Editing a minibinder against a RiboL-PSP-HEPN domain-containing protein

The target is a RiboL-PSP-HEPN domain-containing protein from Pseudomonadota.

Target sequence: MNLVEQALEAALPKLAMDFFVVFSRFECALKRSGRYAIGNDDRVDPDWDSFARDLGPDFLSDVIAQGIAPVLVGKPPKKQVKLADGTLGWKDMGAVKNTVDLFLAIRRVRNNLAHGAKYQDGGAGHADFVEGSERDDVLLGQSMAVMTLALEVRPDIHGFFRRY

Starting binder: MAEYEIEISLEDDGEVELELEIEGEDPDIDAAVELLYETLQEAFVKLGLTHDQAYDAIVQFHEQFDEQVQ

Every structure and outcome here is computational: a prediction, not an assay, decides how each mutant fares.

1. We begin with H62E. The binder's His62, in helix 2, hydrogen-bonds to the backbone of target Val21 and rests against Ser24, Arg25 and Cys28. Taken alone, H62E is predicted to bind less tightly than the starting design, which we keep. The mutant cannot be placed reliably on the target; perhaps glutamate is a poor substitute for a ring, even with Arg25 nearby.

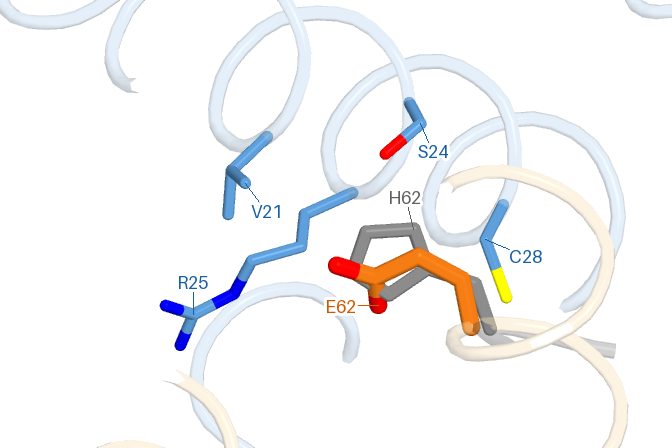
H62E, with the old side chain gray, the new one orange, and target Val21, Ser24, Arg25 and Cys28 blue. Here and below, any dashes link polar atoms that lie close in one sampled model; the text follows the consensus of the predictions, so the two can differ.

2. Next comes D28M/Q41V. Neither the binder's Asp28, in a loop, nor its Gln41, in helix 1, touches the target consistently. Carrying both edits, the binder forms a far weaker predicted interaction, so we drop them. No clear binding arrangement emerges, and the contacts do not explain the loss.

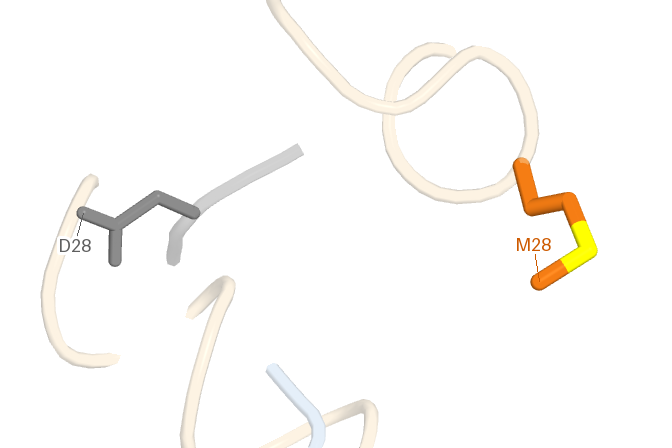
D28M laid onto the earlier pose, with no target residue close enough to draw.

3. Y37I changes a helix 1 tyrosine that lies against target Lys14, Met17, Asp18 and Val21 and hydrogen-bonds to Asp18. Put simply, Y37I is expected to make this binder stick far less tightly. Its placement becomes uncertain, plausibly because isoleucine is shorter and offers Asp18 no polar partner.

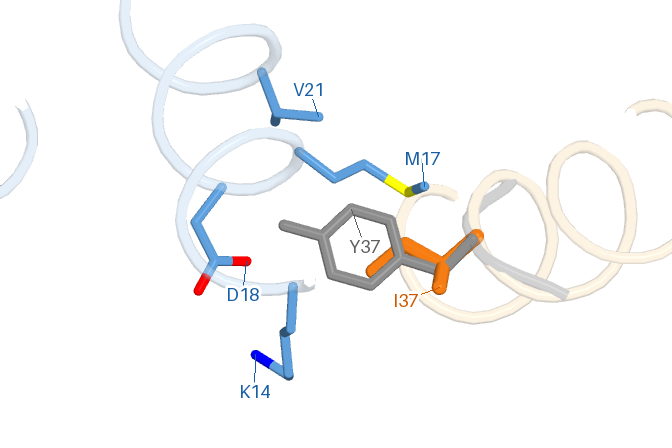
Y37I laid onto the earlier pose, beside target Lys14, Met17, Asp18 and Val21.

4. Now take Y55Q. From helix 2, the binder's Tyr55 nestles among target Phe20, Phe23, Ser24 and Arg110 and hydrogen-bonds to Glu27. Y55Q seems to diminish predicted affinity sharply, leaving the starting design in front. There is no dependable model of this complex. Glutamine can make hydrogen bonds, but probably cannot both fill this partly aromatic site and reach Glu27.

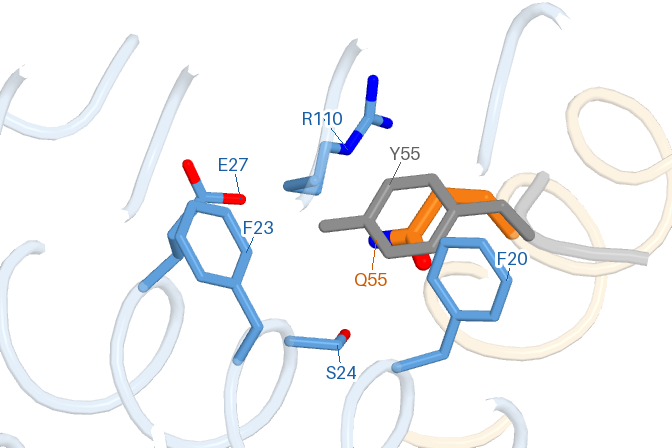
Y55Q among target Phe20, Phe23, Ser24, Glu27 and Arg110.

5. D66W sits late in helix 2, where the binder's Asp66 makes a salt bridge with target Arg32 and a hydrogen bond to Tyr164, lying against both. By prediction, this mutant may well bind more tightly, and it becomes the best design so far. Trp66 gives up both polar bonds but leans on target Cys28, Arg32 and Tyr164. The surface its broad ring covers likely outweighs what is lost.

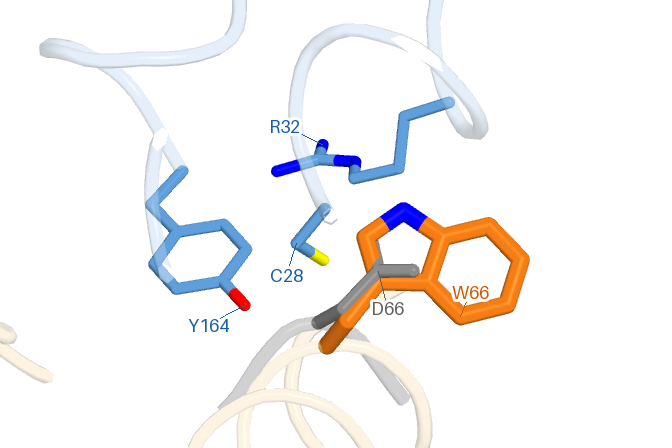
D66W with target Cys28, Arg32 and Tyr164.

6. Q41M/V45I alters helix 1, where the binder's Gln41 now touches target Leu8 and its Val45 just grazes that leucine. With this pair, the modelled interaction is far weaker than that of the best design so far. The binder finds no convincing position. Extra hydrophobicity apparently is not enough here, though we cannot tell which edit does the harm.

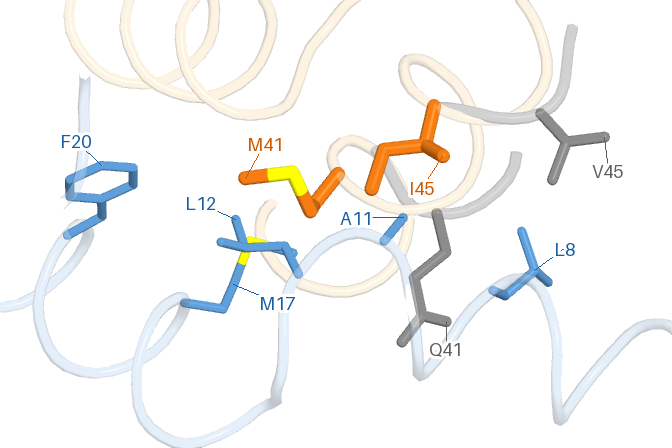
Q41M/V45I laid onto the earlier pose, near target Leu8, Ala11, Leu12, Met17 and Phe20.

7. I58K replaces a helix 2 isoleucine that sits against target Phe20 and Val21. In short, the binder is predicted to stick far less tightly. Its new contacts cannot be read with confidence, but burying a charge against two nonpolar side chains is probably costly.

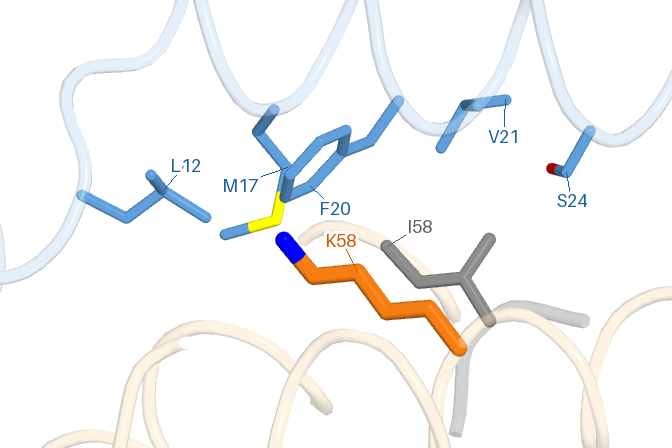
I58K laid onto the earlier pose, near target Met17, Phe20 and Val21.

8. Y37F/H62E edits both helices. The binder's Tyr37 meets target Met17 and Val21 and hydrogen-bonds to Asp18; its His62 now meets target Val21, Arg25 and Tyr164 and hydrogen-bonds to Ser24. The pair seems to reduce computed affinity greatly, and no trustworthy pose results. H62E alone costs less in the starting design, hinting that the tyrosine hydroxyl matters too, but Y37F is not isolated.

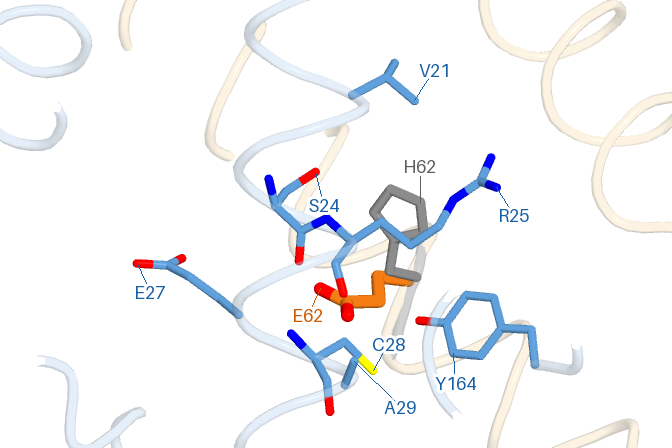
H62E from the double mutant, laid onto the earlier pose near target Val21, Ser24, Arg25 and Tyr164.

9. H51L/D52K takes us to the start of helix 2. The binder's His51 touches target Leu12, Leu113 and Ala114 and hydrogen-bonds to the Leu113 backbone, while its Asp52 shares a backbone-to-backbone hydrogen bond with Ala114. Taken together, these edits may well tighten predicted binding, and both are carried forward with D66W. Leu51 contacts target Phe20 and Leu113, Lys52 keeps the backbone bond and lies along target His115, and binder Tyr55 gains a hydrogen bond to target Arg110. Better nonpolar packing may contribute, but neither edit can claim the credit alone.

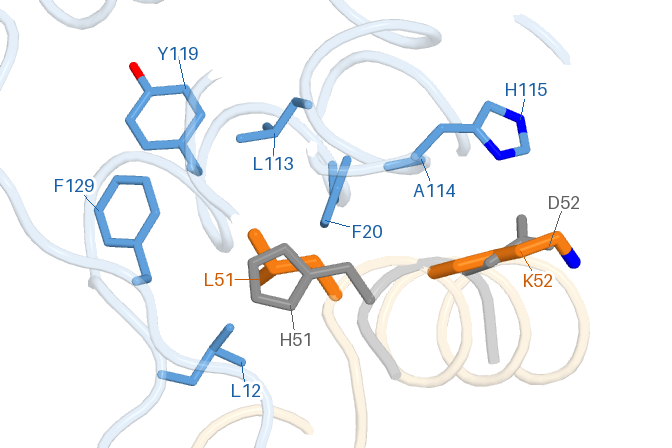
H51L/D52K with target Leu12, Phe20, Leu113, Ala114 and His115.

10. D30E lengthens the helix 1 aspartate that forms a salt bridge with target Arg25. Carrying D30E, the binder has a far weaker computed interaction than the best design so far. Its position on the target is unresolved. Since the charge is unchanged, the reach or geometry of the side chain may be what counts.

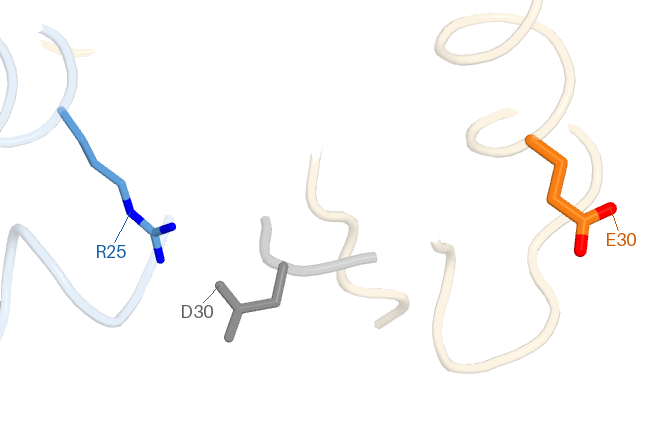
D30E laid onto the earlier pose, beside target Arg25.

11. With L51F we return to the binder's Leu51, which touches target Phe20 and Leu113. Put simply, L51F is predicted to make the binder stick more tightly, so we keep it. Phe51 retains both neighbours and adds target Leu12, Pro13 and Ala114. The larger ring presumably fills this hydrophobic hollow more completely.

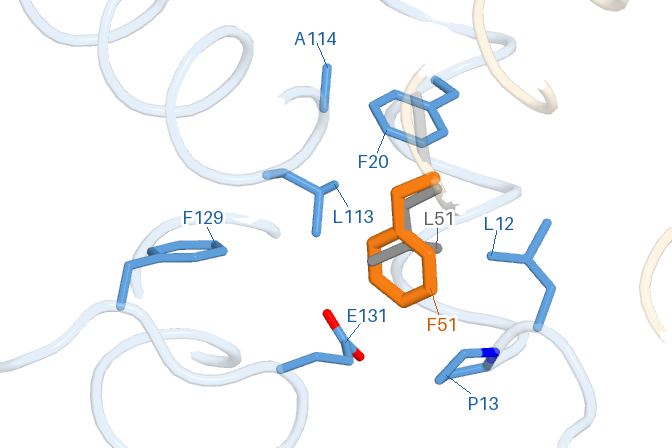
L51F among target Leu12, Pro13, Phe20, Leu113 and Ala114.

12. Consider I58M/E63Q, both in helix 2. The binder's Ile58 rests on target Phe20 and Val21, while its Glu63 only brushes target Lys31. The pair seems to cut predicted affinity steeply. Met58 keeps both partners and adds target Met17, and Gln63 still skims Lys31, but binder His62 loses touch with Val21. Methionine may unsettle the packing, or the lost negative charge may matter; we cannot separate the two.

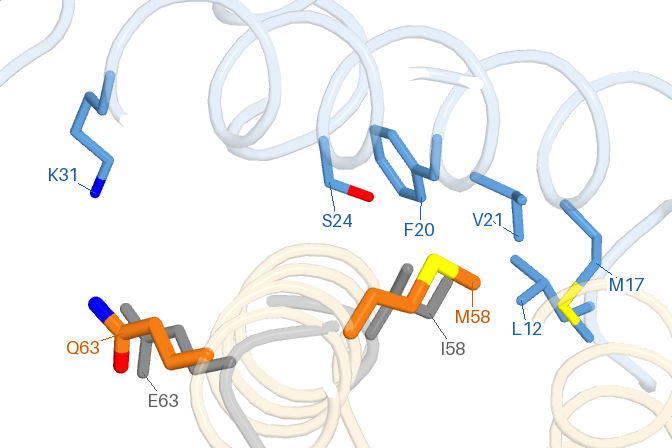
I58M/E63Q with target Met17, Phe20, Val21 and Lys31.

13. L40W/H62F puts a new aromatic in each helix. The binder's Leu40 touches target Met17, and its His62 meets target Val21, Ser24 and Arg25, hydrogen-bonding to Ser24. As modelled, this mutant may well bind less tightly than the best design so far. Trp40 adds target Leu12 and binder Leu36 reaches Met17, while Phe62 adds target Cys28 but loses the hydrogen bond. Meanwhile, binder Tyr37 stops packing against target Asp18, and binder Gln41 leaves Leu12 and Met17. Crowding along helix 1, the missing bond, or both could be responsible.

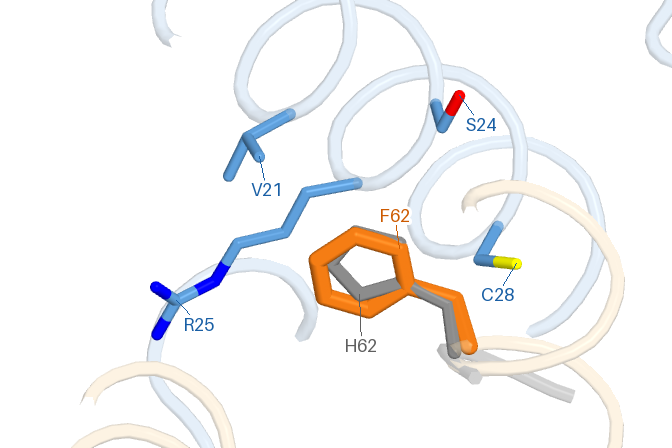
H62F with target Val21, Ser24, Arg25 and Cys28.

14. F65Y adds a hydroxyl to the binder's Phe65, a helix 2 residue that by now has no lasting contact with the target. With F65Y, the predicted interaction is weaker, so phenylalanine stays. Tyr65 makes only glancing contact with target Arg163, which does little to explain the decline.

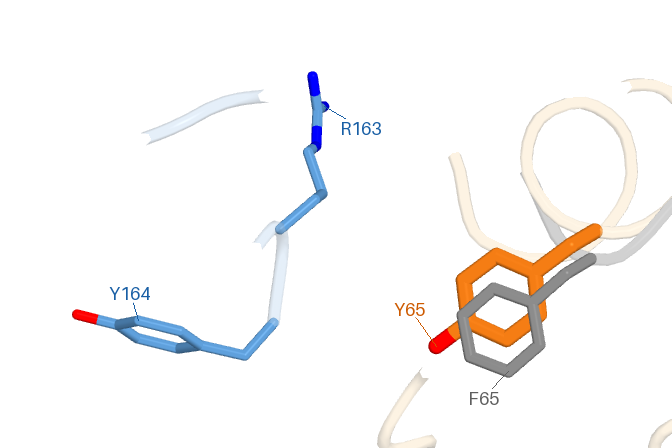
F65Y near target Arg163 and Tyr164.

15. Y37K revisits the binder's Tyr37, still against target Met17, Asp18 and Val21 and hydrogen-bonded to Asp18. Simply put, the binder is expected to stick about as before, and we retain tyrosine. Lys37 loses Val21 but keeps Met17 and forms a salt bridge with Asp18, while binder Gln41 picks up target Ala11. This suggests that a polar link to Asp18, which neither isoleucine nor phenylalanine supplies, matters more than the ring.

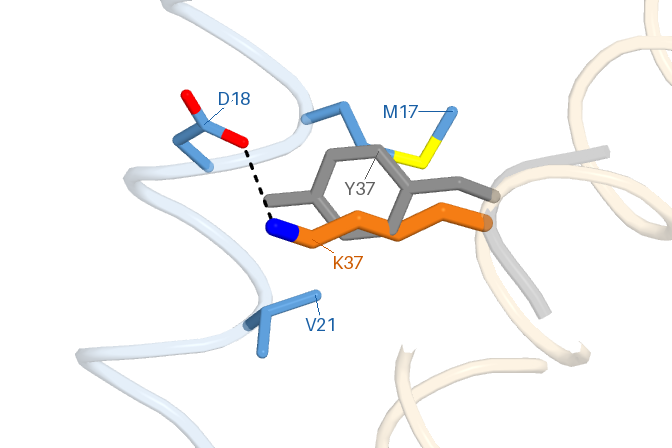
Y37K with target Met17, Asp18 and Val21.

16. H62Q puts an amide in place of the binder's His62, which lies against target Val21, Ser24 and Arg25 and hydrogen-bonds to Ser24. H62Q seems to diminish modelled affinity. Yet Gln62 keeps the Ser24 bond, still touches Arg25, and adds a hydrogen bond to the Val21 backbone in place of packing there. Hydrogen bonds alone apparently do not replace a flat ring.

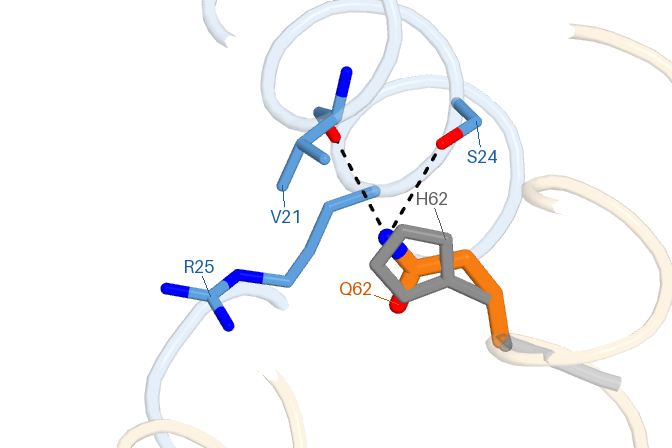
H62Q with target Val21, Ser24 and Arg25.

17. H62Y exchanges that same histidine, bonded to target Ser24 and touching Val21 and Arg25, for tyrosine. Taken alone, H62Y is predicted to bind about as tightly as the best design so far, and histidine stays. Tyr62 hydrogen-bonds to the Val21 backbone and covers target Ser24, Arg25 and Cys28, while binder Tyr55 loses its Ser24 contact. A ring bearing a polar group may be what suits this site, since glutamate, glutamine and phenylalanine each lack one of those features.

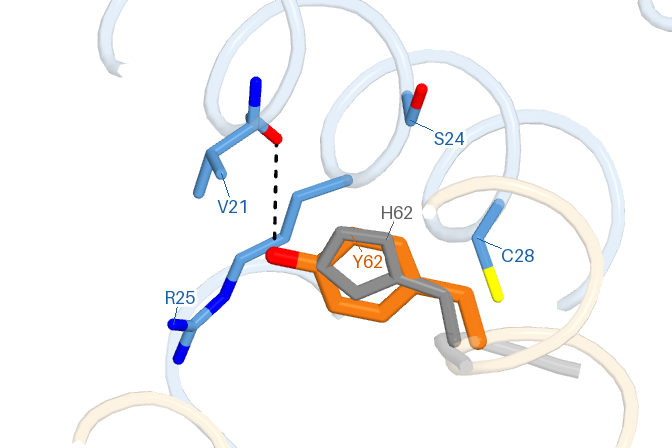
H62Y with target Val21, Ser24, Arg25 and Cys28.

The overall best is mutant 11, which differs from the start by H51F/D52K/D66W. It is predicted to bind far better than the starting design, through a confidently modelled interface.

Final binder: MAEYEIEISLEDDGEVELELEIEGEDPDIDAAVELLYETLQEAFVKLGLTFKQAYDAIVQFHEQFWEQVQ

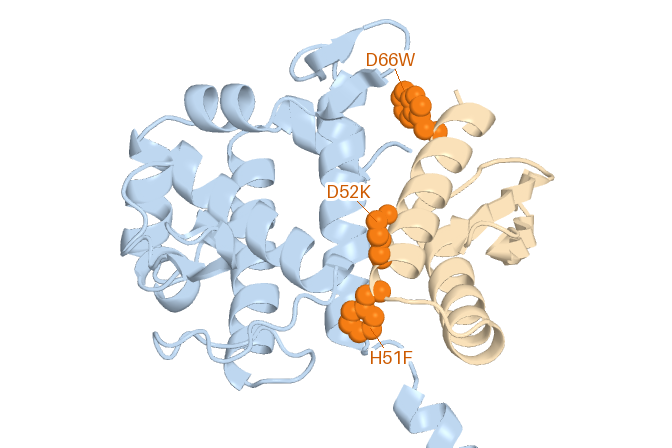
The final complex, with the target pale blue, the binder pale orange, and side chains that differ from the start as orange spheres.

So what does this target want? The predictions favor two binder helices laid against the target helix bearing Met17, Phe20, Val21 and Arg25. On binder helix 1, they favor aspartate at 30, paired with target Arg25, and a long side chain at 37, tyrosine or lysine, that touches target Met17 and bonds to Asp18. Binder Leu40, Gln41, Phe44 and Val45 cover the patch around target Ala11, Leu12 and Met17, though none is tested singly.

On binder helix 2, they favor a large hydrophobic ring at 51, with lysine at 52 as a companion whose own contribution is unknown. They also favor tyrosine at 55 reaching target Glu27, nonpolar isoleucine at 58, a polar ring at 62, and tryptophan at 66 against target Arg32 and Tyr164.

They argue against lengthening the binder's Asp30, giving up the polar tip at 37, trading the ring at 55 or 62 for a flexible polar chain, burying a charge at 58, or adding a hydroxyl at 65. And they counsel care even with residues that appear idle, since editing those can weaken predicted binding too.